# Mutations in a minibinder against a bacterial RNase III domain-containing protein

The target is a bacterial RNase III domain-containing protein, or possibly one domain of it: MSLEENLGYFFFDKRILARSLTRRSYAMEQPQPCAHQEAYSLLGSALIDAVLTEWLIRSGCDSQQDIVFRKIELKQVENLARIGQALEIGYRIKRGAAENQQNVDEQPDVLAETVEAAIAAIYFDGGYSAARQTIQRIFKLEPL

The starting design is a 75-residue minibinder: DEETREALKEQFDAVNELLKRVFEILKALFKARREAREAGDEDGADEISEEIDRLLAIYQILLAIRSALRRALNQ

In silico complex, binder last:
């Protein structure tokens, strides 16, 4: 299946998706300026945080300590990497030479950061509602 | 240089291990607080809540350190 089918979102501007799949290591090797995923990863992390917090509140999680701890659990690098593997995002990532020497499945940070960047790409292309729906799907958050 | 990069990598791995240990302690504290509340031990639950606050603060600091190390390794 395509990455867009796995994400459940179809991009209007494919360049935004392509940027989310581009590691800094790849971009730095290009002869011309090349946009890469780092800023997208930062935004994606914030979007995940907001959506997870909303879901936790609606599911009845009432204390700040419980909400923060549950978000820590859901945002573990290992869990984000597992999500990336389920999306089959790894072989679509453009990595620089050094990063390409390892199987991407042995690079959980690369998978996790790219999942975050893809979420930001969906936000830029489709807005908050699209990003929120994608986060709920890929984290397998039960409907309330 | 290579020696600096190796040292940063060791620090990154050490911070990841600390994050794992703090997370497991937090898990145990949340369990212990639930048990204290079920037993009616409000003072015990309050003491555990204070400890949870400290460990959550430590966890956030460790996350910031890891983020800085990741940025340094990517340069």
């Amino acid at each position: 299946m395509s990455l867009e089918e796995n994400l459940g979102y179809f991009f209007f501007d494919k360049r935004i998706l392509a940027r989310s799949l581009t590691r800094r290591s790849y971009a730095m090797e290009q002869p011309q300026p090349c946009a890469h995923q780092e800023a997208y990863s930062l935004l994606g992390s914030a979007l995940i945080d907001a959506v997870l917090t909303e879901w936790l509140i609606r599911s009845g999680c009432d204390s700040q300590q419980d909400i923060v701890f549950r978000k820590i659990e859901l945002k573990q690098v290992e869990n984000l990497a597992r999500i990336g593997q389920a999306l089959e995002i790894g072989y679509r990532i453009k990595r620089g030479a050094a990063e390409n020497q390892q199987n991407v499945d042995e690079q959980p940070d690369v998978l996790a950061e790219t999942v975050e960047a893809a979420i930001a790409a969906i936000y830029f292309d489709g807005g908050y509602s699209a990003a929120r729906q994608t986060i709920q799907r890929i984290f397998k958050l039960e409907p309330l | 240089d290579e020696e600096t990069r190796e040292a940063l990598k060791e620090q990154f791995d050490a911070v990841n291990e600390l994050l794992k240990r703090v997370f497991e302690i937090l898990k145990a504290l949340f369990k212990a607080r639930r048990e204290a509340r079920e037993a009616g031990d409000e003072d015990g639950a309050d003491e555990i809540s204070e400890e949870i606050d400290r460990l959550l603060a430590i966890y956030q600091i460790l996350l910031a350190i890891r983020s800085a190390l990741r940025r340094a390794l990517n340069q």

The site centres on a helical stretch of the target, where hydrophobic V68, F69 and I72 lie between polar Q65, D66, E73 and Q76. Helices 1 and 2 of the binder cover this stretch, and binder R70 reaches the target's acidic D109 and E113. All structures and effects described here are computational predictions, not measurements. Residues below belong to the binder unless marked as the target's.

1. L to F at position 56 is predicted to be advantageous compared with the starting design. On helix 2, leucine touches target Q65 and V68, while phenylalanine also reaches target F69 and I72. The larger ring probably covers the hydrophobic patch more fully. Elsewhere, F12 meets target D109, K20 forms a salt bridge with target E78, and R70 settles against target E113. This variant becomes the running best.

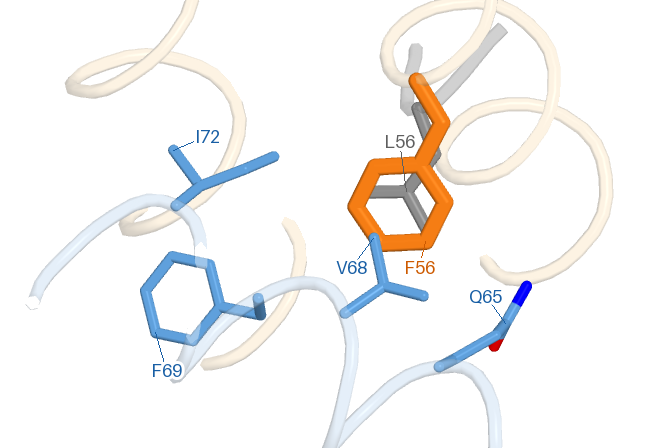
L to F at position 56, with the old side chain in gray, the new one in orange, and target Q65, V68, F69 and I72 in blue. The close-ups each come from a single predicted structure, whose polar contacts are dashed; the description keeps to bonds found in a majority of the models.

2. K to E at position 20 with F to I at position 56 is predicted to weaken binding greatly. On helix 1, position 20 loses its salt bridge to target E78 and now shares that residue's charge. I56 keeps only target V68. Target D109 loses F12 but gains a salt bridge from R70. Lost hydrophobic coverage and charge repulsion could both contribute, and neither mutation is kept.

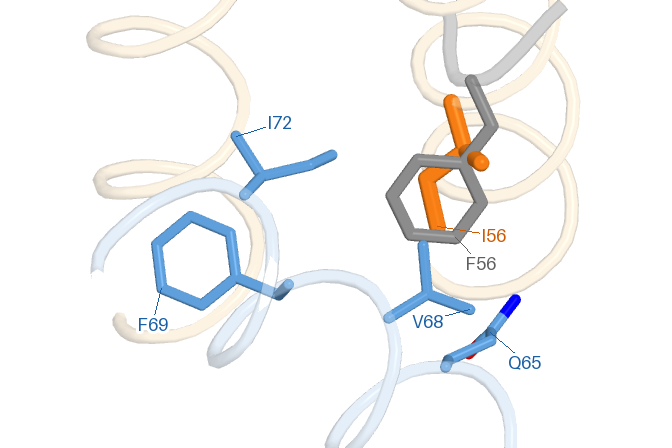
F to I at position 56, beside target Q65, V68, F69 and I72.

3. For K to E at position 20 and K to Q at position 27, the predicted effect is strongly negative. In the running best, K20 pairs with target E78 and K27 lies against target F69. The variant cannot be placed reliably, so its contacts are unknown. Removing positive charge near an acidic surface is a plausible cause.

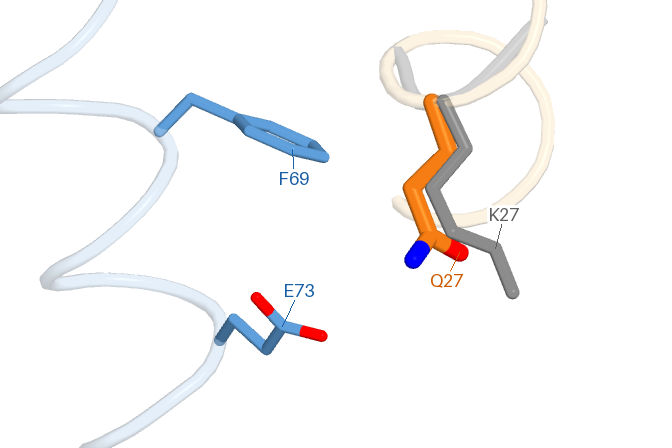
K to Q at position 27, overlaid on the earlier pose, with target F69 and E73.

4. F to W at position 12, F to Y at position 30 and R to F at position 70 are together predicted to be very damaging. Beforehand, F12 touches target D109, F30 rests on target Q65, D66 and F69, and R70 pairs with target E113. Phenylalanine cannot make that salt bridge, but without a dependable model of the complex, no single mutation can be blamed.

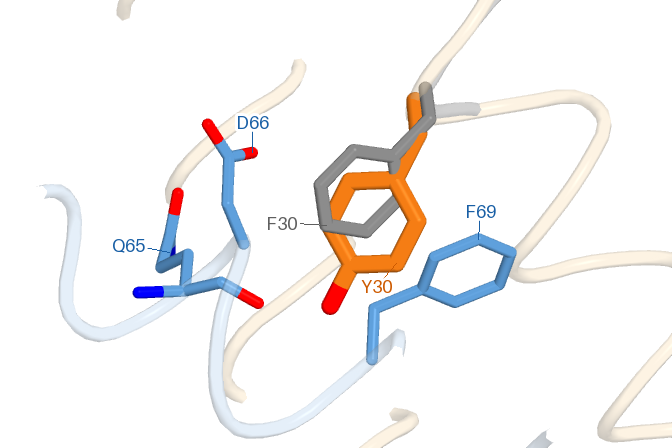
F to Y at position 30, overlaid on the earlier pose, with target Q65, D66 and F69.

5. Combining F to Q at position 23, F to V at position 30 and R to Y at position 66 is predicted to weaken binding sharply. F23 and F30 normally flank target F69, with F23 also covering target I72, E73 and Q76, while R66 only grazes target V77. No clear binding position emerges, perhaps because helix 1 loses much of its aromatic face.

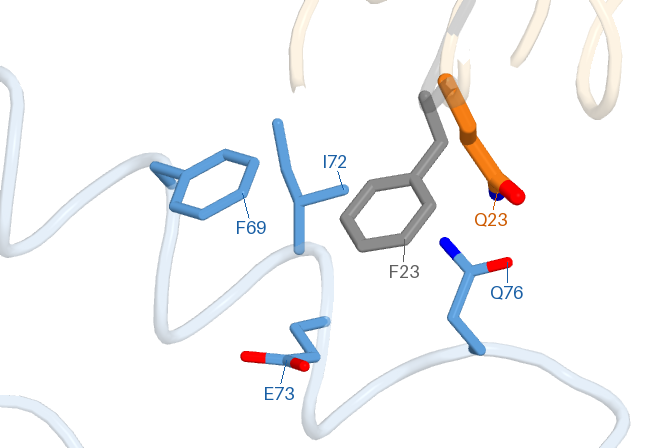
F to Q at position 23, overlaid on the earlier pose, with target F69, I72, E73 and Q76.

6. R to T at position 21 is predicted to be tolerated, with essentially no change. Neither side chain at this helix 1 position holds a contact with the target, which probably explains the result, although R70 picks up a salt bridge to target D109. Variant 1 remains the running best.

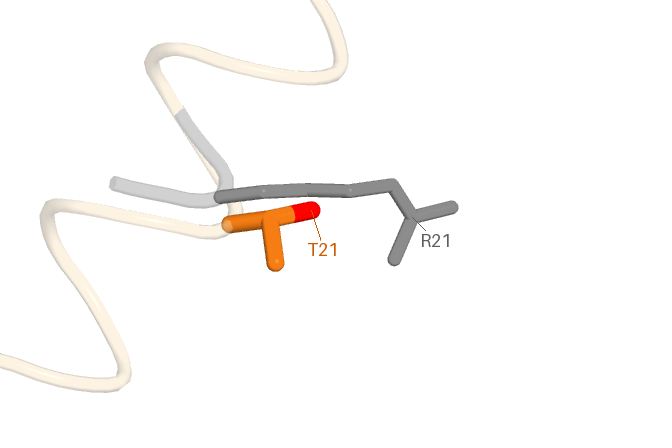
R to T at position 21, with no target residue near enough to draw.

7. R to W at position 70 has a strongly negative predicted effect. Near the end of helix 2, arginine lies against target E113 and pairs with its charge. Tryptophan is bulky and neutral, so the salt bridge is necessarily lost, but the variant's placement is too uncertain to show whether that is the cause.

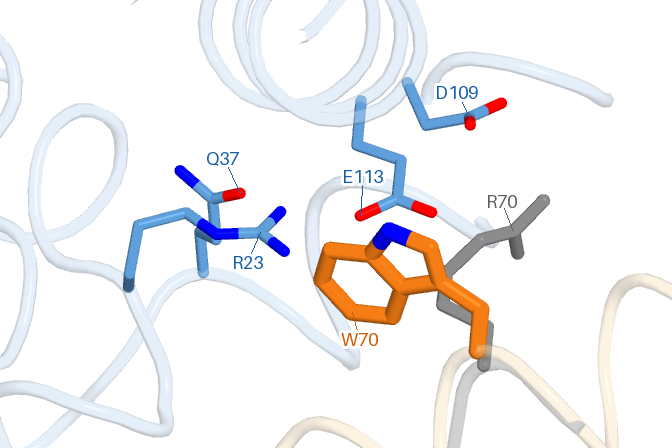
R to W at position 70, overlaid on the earlier pose, with target R23, Q37, D109 and E113.

8. Q to F at position 60, R to W at position 70 and N to Q at position 74 are predicted to strengthen binding. All sit on helix 2. Where Q60 has no lasting contact, F60 rests on target V68 and I72. W70 lies against target D109 and E113, hydrogen bonding to the latter. Position 74 trades packing and a backbone hydrogen bond with target R24 for a hydrogen bond to target R23. R66 gains a salt bridge to target D109, while F12, K20 and F23 lose their respective links to target D109, E78 and Q76. Since W70 alone fares badly, its effect appears to depend on the accompanying mutations, possibly through the added hydrophobic contact of F60. All three enter the running best.

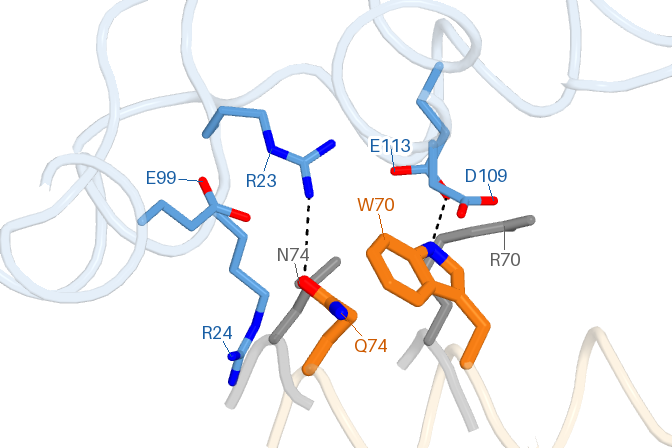
N to Q at position 74 and R to W at position 70, with target R23, R24, E99, D109 and E113.

9. With R to T at position 21 and F to Y at position 23, the predicted effect is positive. Tyrosine preserves the ring's contacts with target F69, I72 and E73 and adds a hydrogen bond to that glutamate. Position 21 still makes no contact, and its mutation is neutral in variant 6, so the new hydroxyl is the likelier source of the gain. Both mutations are carried forward in the running best.

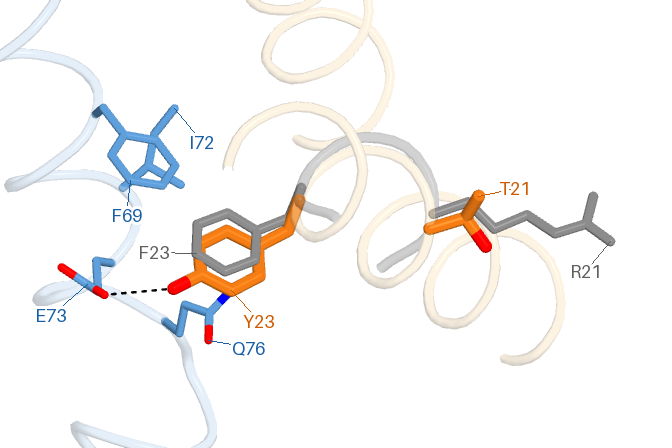
F to Y at position 23 and R to T at position 21, with target F69, I72, E73 and Q76.

10. F to L at position 30, R to G at position 33 and R to Q at position 66 are predicted to be highly damaging. Position 33 loses its hydrogen bond to target Q65 and its salt bridge to target D66, and position 66 loses its salt bridge to target D109. The binder sits differently, with L30 on target I57 and R58 instead of target Q65, D66 and F69. Together, the original residues probably help set its orientation.

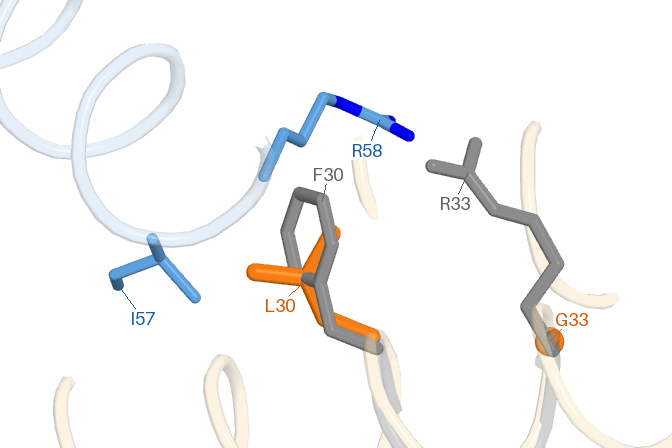
F to L at position 30 and R to G at position 33, with the old binder overlaid on the new pose beside target I57 and R58.

11. D to S at position 1, E to T at position 42 and R to F at position 71 leave predicted binding about the same. The first lies at the chain's tip and the others on helix 2. None engages the target before or after, which likely makes their chemistry unimportant here. The running best is unchanged.

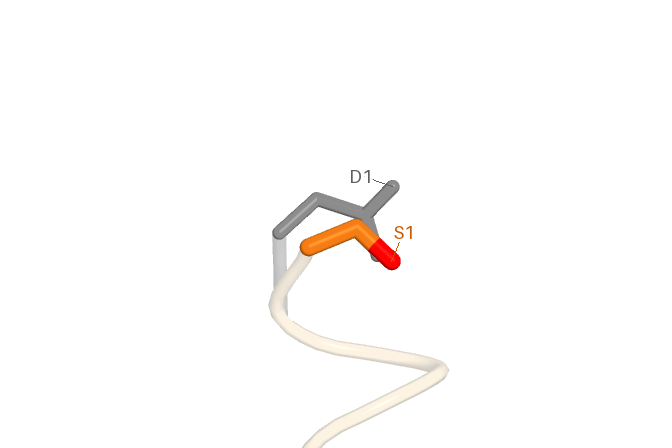
D to S at position 1, with no target residue near enough to draw.

12. F to I at position 12 is predicted to weaken binding. This helix 1 phenylalanine only brushes target D109, and isoleucine makes no stable contact. R66 also gives up its salt bridge to target D109 and leans on target V77, so the cost may be indirect. F12 stays.

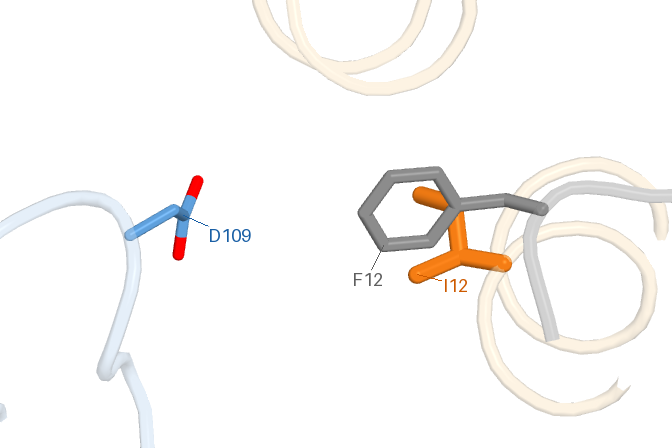
F to I at position 12, beside target D109.

13. L to I at position 26 is predicted to be severely damaging. On helix 1, leucine sits against target F69, whereas the isoleucine variant has no reliable placement. Branching closer to the backbone may disturb a close fit, but the contacts alone do not explain so large an effect.

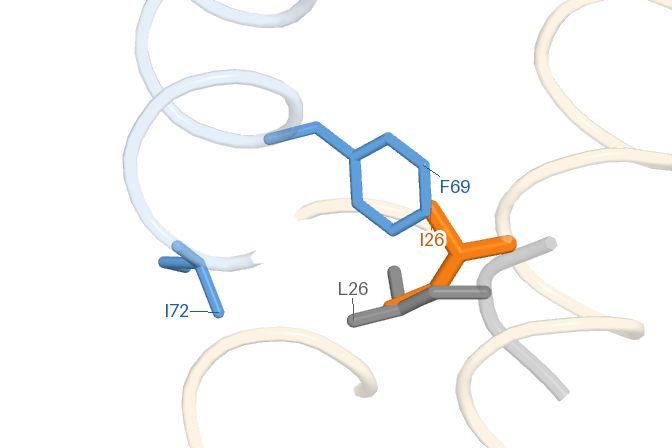
L to I at position 26, beside target F69 and I72.

14. The combination of L to A at position 18, D to G at position 53 and R to F at position 71 is predicted to be tolerated, without a gain. Positions 18 and 71 stay clear of the target. On helix 2, D53 hydrogen bonds to target Q65, which glycine hardly reaches, so that bond appears dispensable. Variant 9 remains the running best.

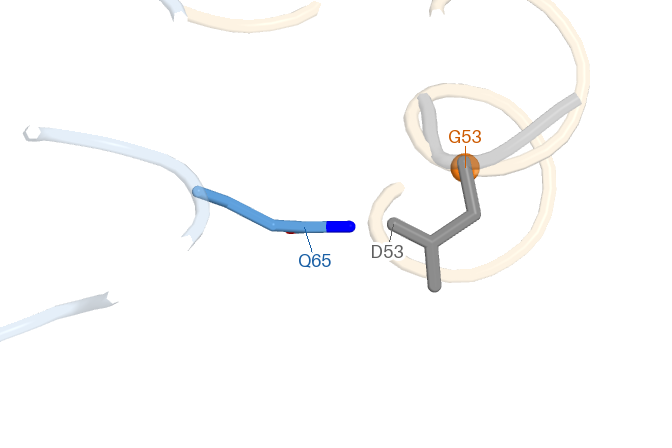
D to G at position 53, beside target Q65.

15. For R to H at position 33, the predicted effect is strongly negative. The hydrogen bond to target Q65 and the salt bridge to target D66 disappear, and the binder adopts another position. Histidine is shorter and mostly uncharged, suggesting that this helix 1 site needs arginine's reach and charge.

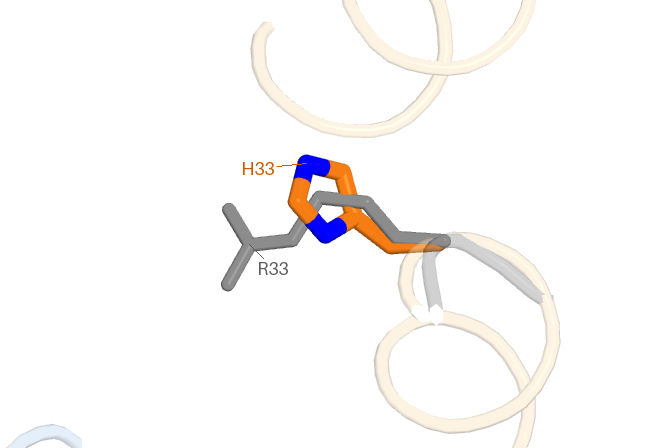
R to H at position 33, with the old binder overlaid on the new pose and no target residue near enough to draw.

16. L to F at position 26 with F to S at position 30 is predicted to weaken binding substantially. Both original residues touch target F69, and F30 also covers target Q65 and D66. The modelled arrangement is uncertain, but crowding at one position and lost packing at the other are both plausible.

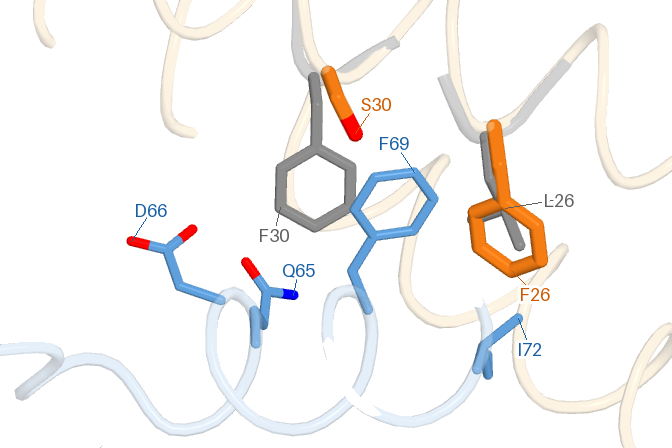
F to S at position 30 and L to F at position 26, overlaid on the earlier pose, with target Q65, D66, F69 and I72.

17. F to Y at position 12, Y to E at position 23 and F to M at position 56 have a large negative predicted effect. F12 only skims target D109, but Y23 and F56 both cover target F69 and I72. No trustworthy complex results. Likely contributors are the loss of those rings and a new negative charge near target E73.

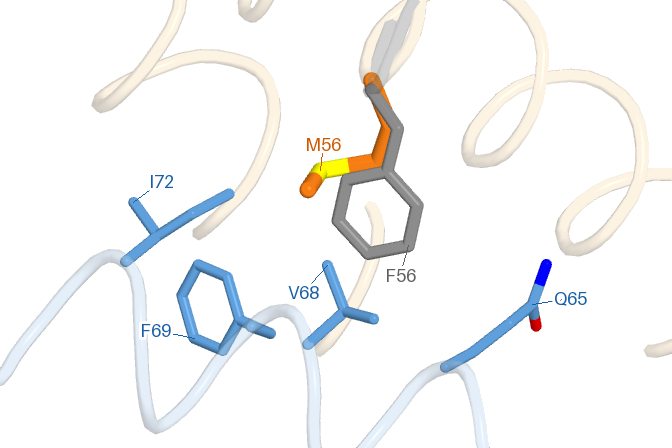
F to M at position 56, overlaid on the earlier pose, with target Q65, V68, F69 and I72.

18. F to R at position 12, F to N at position 56 and W to H at position 70 are predicted to be very damaging. A small polar residue replaces the ring over target V68, F69 and I72, a smaller ring replaces the one on target D109 and E113, and peripheral position 12 becomes charged. Reduced packing may be responsible, though the new contacts cannot be established.

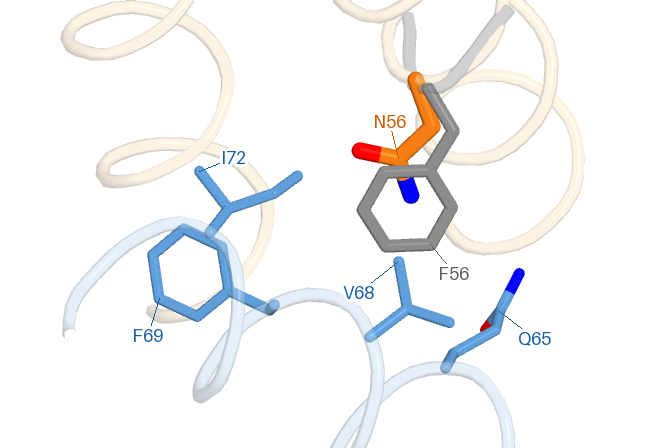
F to N at position 56, overlaid on the earlier pose, with target Q65, V68, F69 and I72.

19. Together, F to V at position 56, Y to R at position 59 and F to R at position 60 are predicted to weaken binding greatly. Each original ring touches target I72, and F56 and F60 also meet target V68. The variant finds no convincing position, probably because a short valine and charged arginines suit this hydrophobic surface poorly.

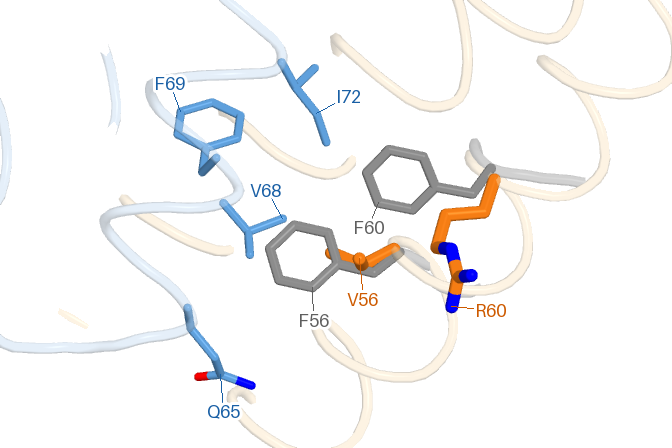
F to V at position 56 and F to R at position 60, overlaid on the earlier pose, with target Q65, V68, F69 and I72.

The best design overall is variant 9, which carries the new residues T21, Y23, F56, F60, W70 and Q74. Its predicted advantage over the starting design is large, and its interface is modelled with confidence.

Its sequence is: DEETREALKEQFDAVNELLKTVYEILKALFKARREAREAGDEDGADEISEEIDRLFAIYFILLAIRSALWRALQQ

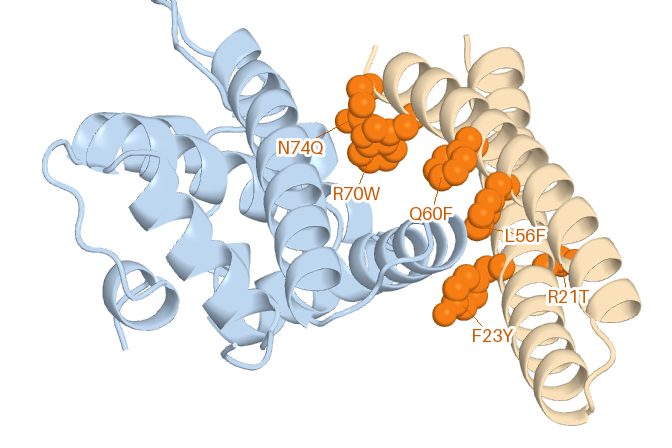
The whole final complex, with the target in pale blue, the binder in pale orange, and side chains that differ from the start as orange spheres.

The predictions favor a binder that surrounds target V68, F69 and I72 with large hydrophobic side chains. Helix 2 supplies F56, whose benefit is seen in isolation, alongside Y59 and F60. Helix 1 supplies L26, K27, F30 and Y23, whose ring packs while its hydroxyl can bond to target E73.

At the polar edges, they favor a long, positive R33 against target Q65 and D66, and are consistent with a useful salt bridge from R66 to target D109. W70 suits target D109 and E113 in the company of F60 and Q74, but not alone. Positions 1, 18, 21, 42, 53 and 71 accept the mutations tried. The changes to avoid are replacing R33, reshaping L26, swapping F12 for isoleucine, and trading the central aromatic rings for smaller or charged side chains.